Engineer: The target is a luciferase domain-containing protein: MTGTQAKILETVLTWDGVTQEPHRFGGVEFRLGKREIGHIHGDWLVDIPFPTAVRDEVLAAGLADAHHILPDSGWISRYLRQPADVETAISLLRRSYEIALKQRHKRGLSTASGADQRETL

The starting minibinder is: MLTAAERRRMRRVSRRVVREVVREQDGDVSESVIDSMIRRLFRVFEERGLEPTDFAVGEAIYDALVLYFAQ

Here is the predicted structure of the unmutated complex.
Amino acid sequence: MTGTQAKILETVLTWDGVTQEPHRFGGVEFRLGKREIGHIHGDWLVDIPFPTAVRDEVLAAGLADAHHILPDSGWISRYLRQPADVETAISLLRRSYEIALKQRHKRGLSTASGADQRETL
Amino acid sequence: MLTAAERRRMRRVSRRVVREVVREQDGDVSESVIDSMIRRLFRVFEERGLEPTDFAVGEAIYDALVLYFAQ
Repeated sequence: MTGTQAKILETVLTWDGVTQEPHRFGGVEFRLGKREIGHIHGDWLVDIPFPTAVRDEVLAAGLADAHHILPDSGWISRYLRQPADVETAISLLRRSYEIALKQRHKRGLSTASGADQRETL
Repeated sequence: MLTAAERRRMRRVSRRVVREVVREQDGDVSESVIDSMIRRLFRVFEERGLEPTDFAVGEAIYDALVLYFAQ
């Protein structure tokens, strides 16, 4: 479908704190600070990162496919084939954004500790 | 099966993307984590029969790094 990237941009960029950056191969990525909430490849695919439990829920609900390269990761792939796919992609991006907001707030509350445990994927 | 030449190119592409993302994040990633990610890419591409184009390799390592820095 054509014009789907522009339609998604129109909505997602209205969300407080969201910025865009170029994504390789003609795409766009959305960020909250340094945290990516998702990116679009052209007009045909949106990839969205989630905690694994949320990714599992999204797949079980039939709202997206496993990531097009890393199917066992927390990423999902939502293909943009018809107009309803745009609305679903925006809904999934909103969920990623809200998770990022919660994590940003939580890190703000715990900045005094400075300790951070990161897991390998 | 990935050839030795394909593995060398995948490693080269992956390390270029690592440098870019680490700079953007103002962060750090240990050599052992980088090697672990690259070995996982070898397994994924072989198991799924994926062609190791610069796009596919670059996106795979990028997407893995996004999750790493999101923790």

Analyst: All structures and binding outcomes discussed here are computed, not measured.

Engineer: What happens with binder Phe45 to Val in helix 2 and Val66 to Leu in helix 3?

Analyst: Predicted affinity falls, so the starting design remains the incumbent. Phe45 rests against target Ile69, and Val66 against target Trp75. The variant has no reliable bound model. Shrinking one hydrophobic side chain may leave a gap and enlarging the other may cause crowding, but their effects can't be separated.

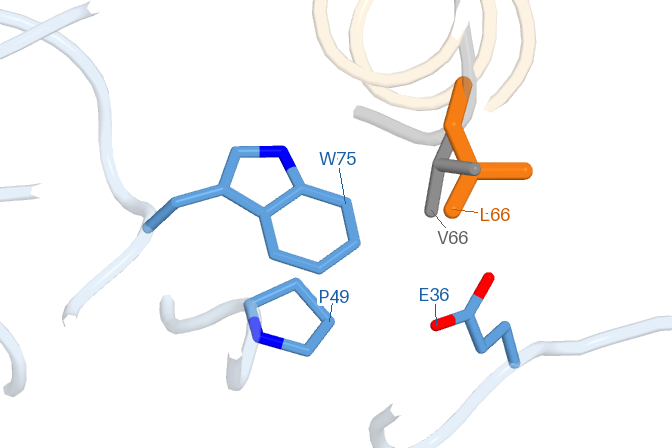
Binder Val66 to Leu, with the old side chain gray, the new one orange, and target Glu36, Pro49 and Trp75 blue. Only one of the repeated predictions is pictured each time, with dashes for its possible hydrogen bonds; the text follows the consensus of the predictions, so the two can differ.

Engineer: And Leu67 to Ile with Tyr68 to Gln, both in the binder's helix 3?

Analyst: This pair also lowers predicted affinity. Leu67 lies against target Trp75, while Tyr68 has no consistent partner. Isoleucine branches closer to the backbone and may fit the ring less well, though the variant's placement is too uncertain to tell.

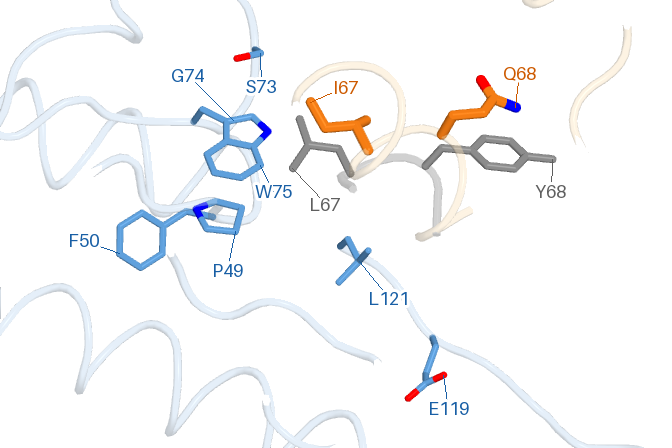
Binder Leu67 to Ile and Tyr68 to Gln, near target Pro49, Phe50 and Trp75.

Engineer: What about binder Arg48 to Thr in helix 2, with Leu67 to Lys?

Analyst: Predicted affinity falls sharply. Arg48 hydrogen-bonds to the target backbone at His68 and Ile69 and leans on Pro71. No dependable complex emerges, but threonine is probably too short for those bonds, and lysine would bring a charge to a hydrophobic contact.

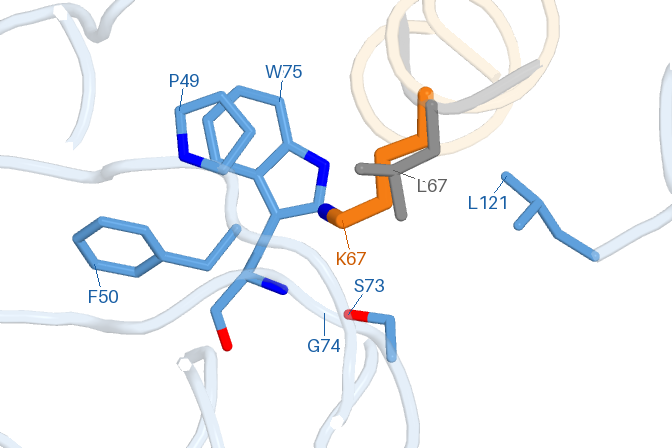
Binder Leu67 to Lys, overlaid on the earlier design's pose beside target Pro49, Phe50 and Trp75.

Engineer: How does Ala60 to Ile fare alone, in the binder's helix 3?

Analyst: It brings a large fall in predicted affinity. Alanine's methyl group nestles against target Ile69 and Leu70. With isoleucine the binder can't be placed reliably, which suggests there is little room for a bigger side chain, even a hydrophobic one.

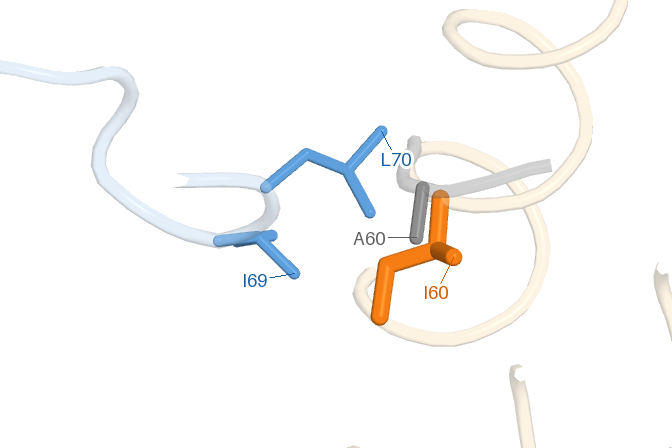
Binder Ala60 to Ile, with target Ile69 and Leu70.

Engineer: Next is binder Glu24 to Pro in helix 1, with Val66 to Leu.

Analyst: Predicted affinity drops steeply. Glu24 forms a salt bridge with target Arg31, which proline cannot make, and proline also tends to disrupt helices. There is no trustworthy bound model, and the replacement at 66 may share the blame.

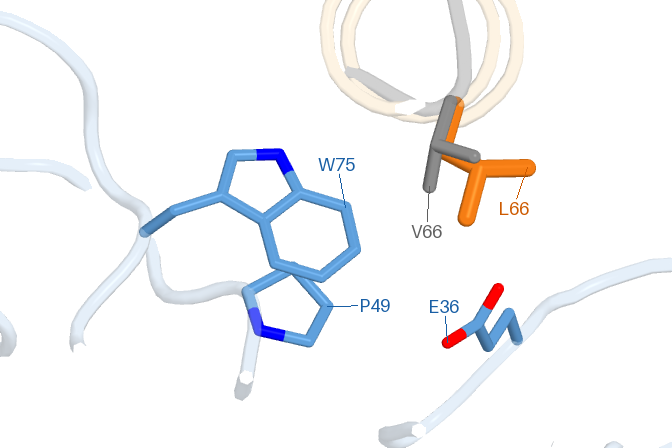
Binder Val66 to Leu, beside target Glu36, Pro49 and Trp75.

Engineer: What follows from binder Arg40 to Leu in helix 2 and Asp63 to Tyr in helix 3?

Analyst: Predicted affinity falls a long way. Arg40 has no stable contact, but Asp63 hydrogen-bonds to target His67 and sits against Trp75, with a backbone hydrogen bond there too. Tyrosine may be too bulky for that spot, although the new arrangement is unresolved.

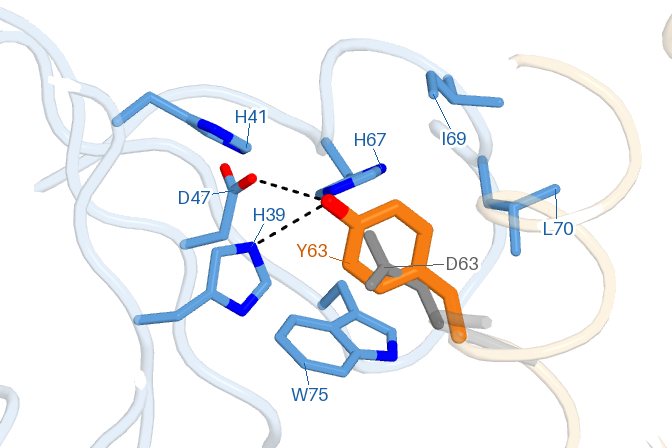
Binder Asp63 to Tyr, among target Asp47, His67 and Trp75.

Engineer: And binder Glu47 to Arg in helix 2, with Asp63 to Asn?

Analyst: Predicted affinity rises, and this becomes the incumbent. Asp63 sits near the target's negatively charged Asp47. Asparagine, similar in size but neutral, keeps the hydrogen bonds to target His67 and Trp75 and plausibly relieves the repulsion. Binder position 47 has no steady partner before or after, but nearby packing also shifts, so neither replacement can take sole credit.

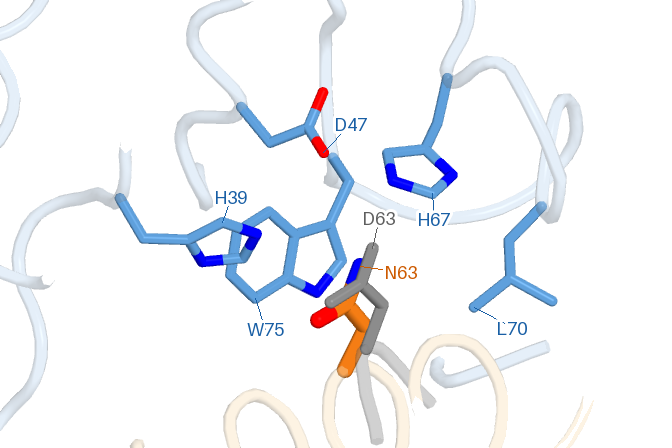
Binder Asp63 to Asn, among target Asp47, His67 and Trp75.

Engineer: On that design, what does Glu59 to Arg do in helix 3?

Analyst: Predicted affinity holds about level, and the incumbent stays. Glu59 hydrogen-bonds to target His23, His39 and His41, though it too lies near Asp47. Arginine gives up those bonds for a salt bridge with target Asp47 and contact with Phe25, apparently an even trade.

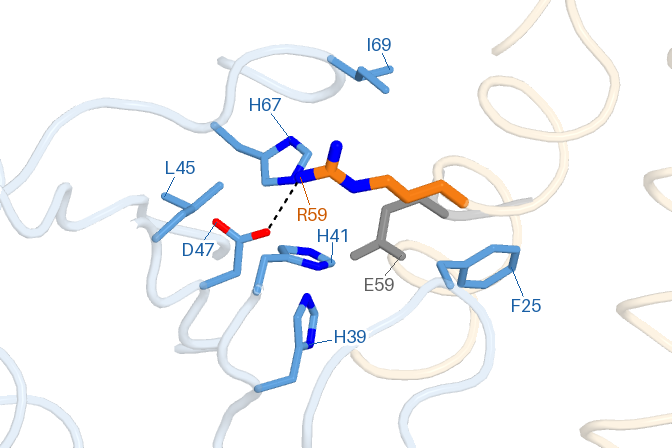
Binder Glu59 to Arg, with target Phe25, His39, His41 and Asp47.

Engineer: Suppose the binder takes Glu59 to Tyr and Ala60 to Glu together.

Analyst: Then predicted affinity falls heavily. Tyr59 meets target Phe25 and hydrogen-bonds to His39 and Asp47. Glu60 lies against target Ile69 and Leu70, where the incumbent's alanine touches Leu70, and binder Phe45 loses its contact with Ile69. A larger, charged group against that hydrophobic loop is a likely cost, though this round doesn't isolate it.

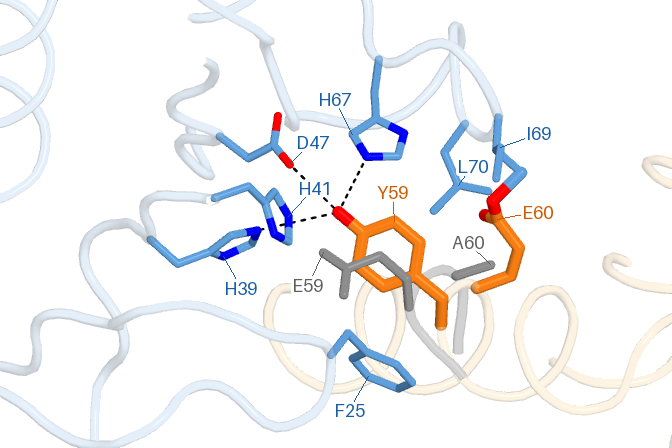
Binder Glu59 to Tyr and Ala60 to Glu, with target Phe25, His39, Asp47, Ile69 and Leu70.

Engineer: How about binder Leu67 to His with Tyr68 to Met?

Analyst: The fall in predicted affinity is large. Leu67 contacts target Trp75 and Thr120, while Tyr68 only grazes Thr120. The more polar histidine may be a poor substitute for leucine, but there is no convincing complex in which to check.

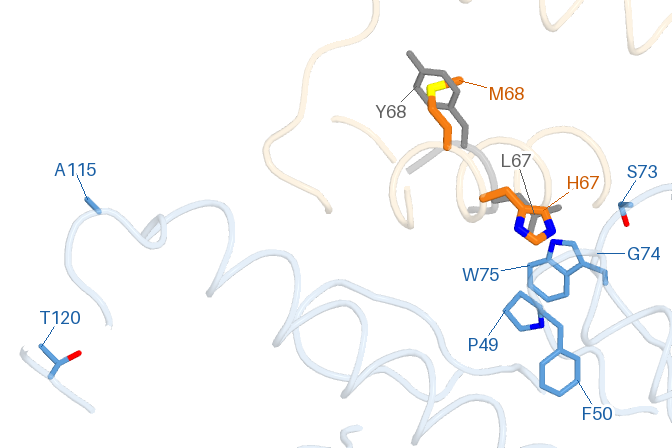
Binder Leu67 to His and Tyr68 to Met, near target Pro49, Trp75 and Thr120.

Engineer: And binder Met37 to Val in helix 2, with Ala56 to Tyr in helix 3?

Analyst: Predicted affinity is essentially unchanged, so neither is kept. Valine loses methionine's faint contact with target Thr120 and Leu121. Tyrosine settles against target Ile69, which alanine only brushes, while binder Leu67 loses touch with target Thr120. The gains and losses may cancel.

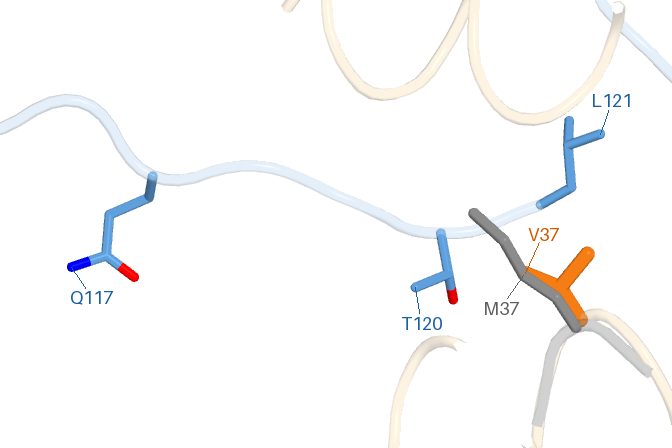
Binder Met37 to Val, near target Gln117, Thr120 and Leu121.

Engineer: What about binder Val44 to Asn in helix 2, with Tyr62 to Gln in helix 3?

Analyst: Predicted affinity rises, and both join the incumbent. Tyr62 lies against target His23, Arg24 and Glu36 and hydrogen-bonds to Glu29 and Glu36. Glutamine bonds to target Arg24 and Glu29, and its amide, both donor and acceptor, may suit those opposite charges. Position 44 remains marginal, skimming target Leu70 instead of Ile69, and binder Arg48 loses its bond to the Ile69 backbone. The gain belongs to the pair.

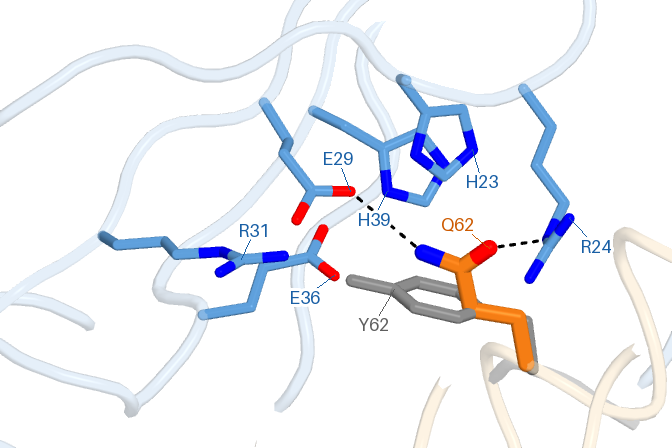
Binder Tyr62 to Gln, with target His23, Arg24, Glu29 and Glu36.

Engineer: Next, binder Leu41 to Phe in helix 2 and Gln71 to Glu at the chain's end.

Analyst: Predicted affinity goes down. Leu41 hardly reaches target Leu121, whereas phenylalanine packs against Leu70. Position 71 keeps its backbone hydrogen bond to target Arg107. These contacts don't explain the loss.

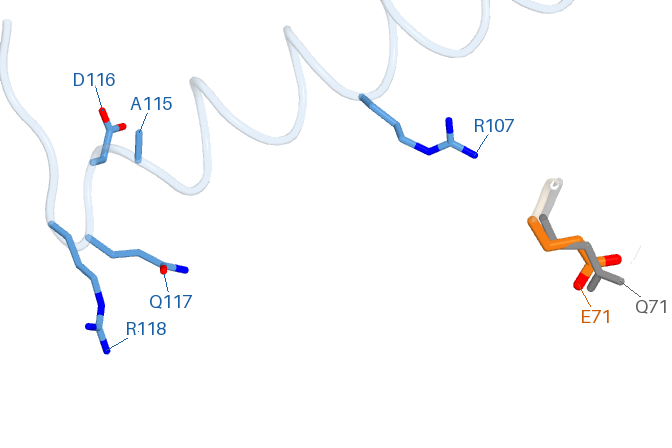
Binder Gln71 to Glu, near target Arg107, Asp116 and Arg118.

Engineer: What does binder Leu67 to Phe do by itself?

Analyst: It lowers predicted affinity greatly. In the incumbent, leucine fits against target Pro49, Trp75 and Thr120. Phenylalanine retains Pro49 and Trp75 and exchanges Thr120 for Gly74. Hydrophobic contact survives, so the rigid ring's shape may be the problem.

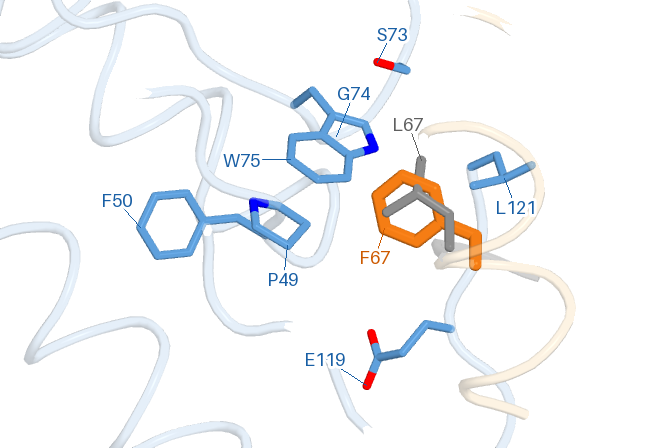
Binder Leu67 to Phe, beside target Pro49, Gly74 and Trp75.

Engineer: And Leu67 to Val at the same binder position?

Analyst: Predicted affinity again falls sharply. Valine scarcely reaches target Trp75 and loses Pro49 and Thr120. Taken with the phenylalanine result, this suggests the site favors leucine's particular length and shape.

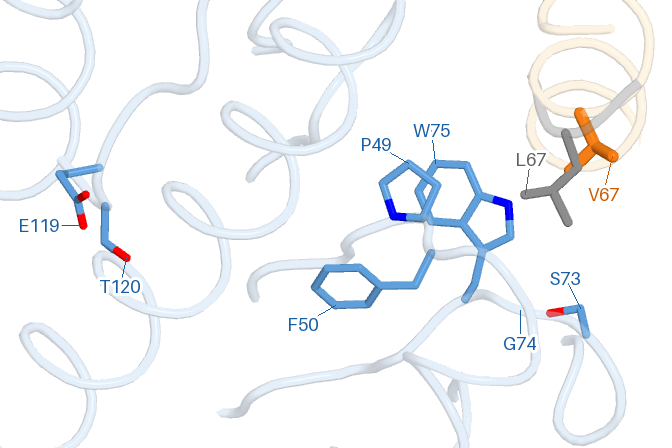
Binder Leu67 to Val, beside target Pro49, Trp75 and Thr120.

Engineer: How do binder Leu41 to Val and Val66 to Ser fare?

Analyst: Predicted affinity drops far below the incumbent's. Position 41 stays peripheral. Val66 is tucked against target Glu36, Pro49 and Trp75, while serine offers only a hydrogen bond to Glu36. Lost packing probably outweighs that bond and a new one from binder Asn44 to the target's Ile69 backbone, though either replacement could contribute.

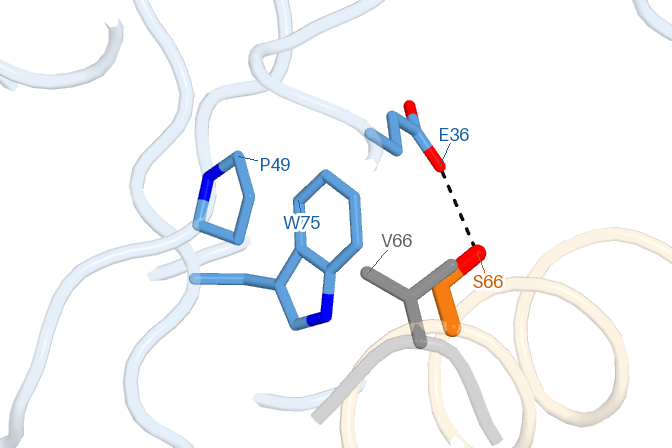
Binder Val66 to Ser, with target Glu36, Pro49 and Trp75.

Engineer: What of binder Glu24 to Leu with Leu67 to Asn?

Analyst: There is a steep fall in predicted affinity. Removing Glu24 takes a negative charge away from target Glu29 but sacrifices the salt bridge to Arg31. Asparagine would put a short polar group where Leu67 meets target Pro49 and Trp75. Both may hurt, but the binding arrangement is uncertain.

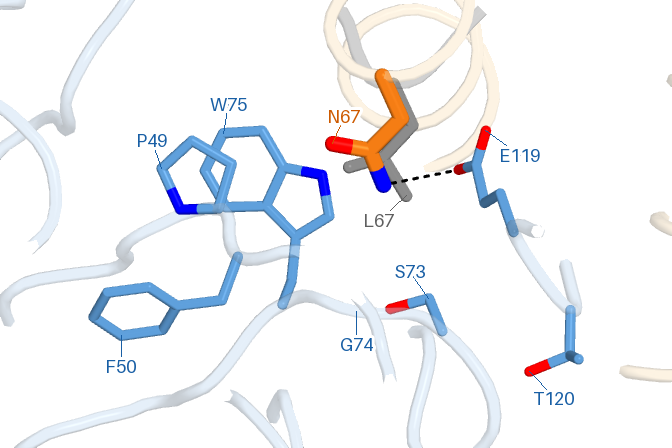
Binder Leu67 to Asn, near target Pro49, Trp75 and Thr120.

Engineer: And Glu20 to Leu, in the binder's helix 1?

Analyst: Predicted affinity falls. Glu20 makes a salt bridge with target Arg24, which leucine merely brushes, and binder Val17 loses its contact with that arginine too. The charge pairing appears useful here.

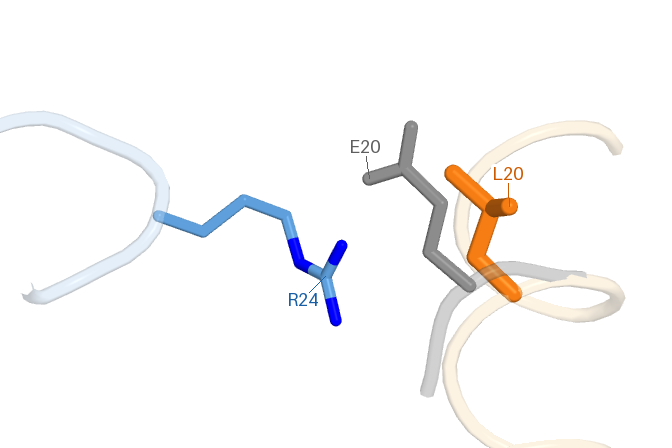
Binder Glu20 to Leu, beside target Arg24.

Engineer: What about Phe55 to Gln, in the binder's helix 3?

Analyst: Predicted affinity rises sharply, making this the incumbent. Phenylalanine touches target Phe25 and His41, and glutamine keeps only Phe25. Meanwhile target Ile69 gains a backbone hydrogen bond from binder Asn44 and packing from Ala60, and loses contact with Glu59. Removing the ring may let the binder settle better against that loop. The Asn44 bond also appears in variants that fare worse, so it is unlikely to be the whole explanation.

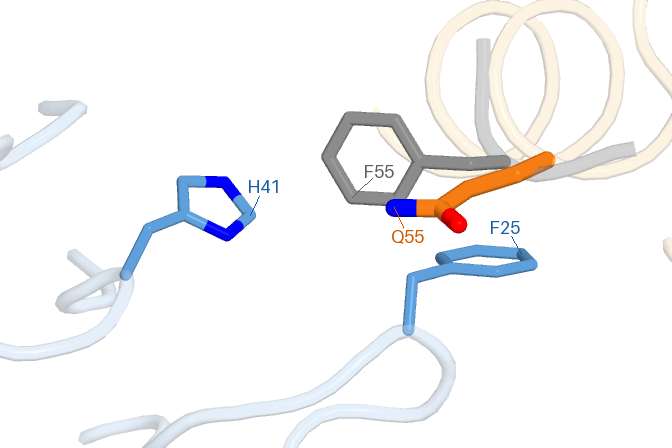
Binder Phe55 to Gln, with target Phe25 and His41.

Engineer: Which design comes out best overall?

Analyst: The one carrying Val44 to Asn, Glu47 to Arg, Phe55 to Gln, Tyr62 to Gln and Asp63 to Asn. Its predicted affinity is far above the starting design's, and its interface is modelled with confidence. Its sequence is: MLTAAERRRMRRVSRRVVREVVREQDGDVSESVIDSMIRRLFRNFERRGLEPTDQAVGEAIQNALVLYFAQ

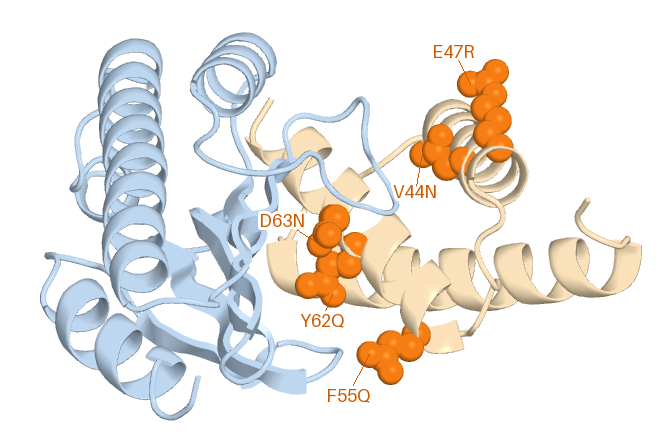
The whole final complex, with the target pale blue, the binder pale orange, and side chains that differ from the start as orange spheres.

Engineer: So what does this target want from a binder?

Analyst: The predictions favor an interface carried by helix 3, with closely fitted hydrophobic side chains: binder Val66 and Leu67 against target Pro49 and Trp75, and a small Ala60 against the target loop around Ile69.

Elsewhere on that helix they favor neutral amides: Gln55 beside target Phe25, Gln62 bonding to target Arg24 and Glu29, and Asn63 bonding to target His67 near Asp47. Of these, only Gln55 has its benefit shown alone. Binder position 59 accepts either glutamate or arginine.

In support, the favored design pairs its Glu20 and Glu24 with the target's Arg24 and Arg31 patch, while its Asn44, Phe45, Arg48 and Leu50 hold the target loop from His68 to Pro71 through packing and backbone hydrogen bonds.

The predictions argue most directly against adding bulk at binder position 60, swapping Leu67 for something shorter or aromatic, and removing the charge at 20. Paired replacements also suggest avoiding polar side chains at 66 and 67, a large ring at 63, and the loss of binder Glu24 or Arg48.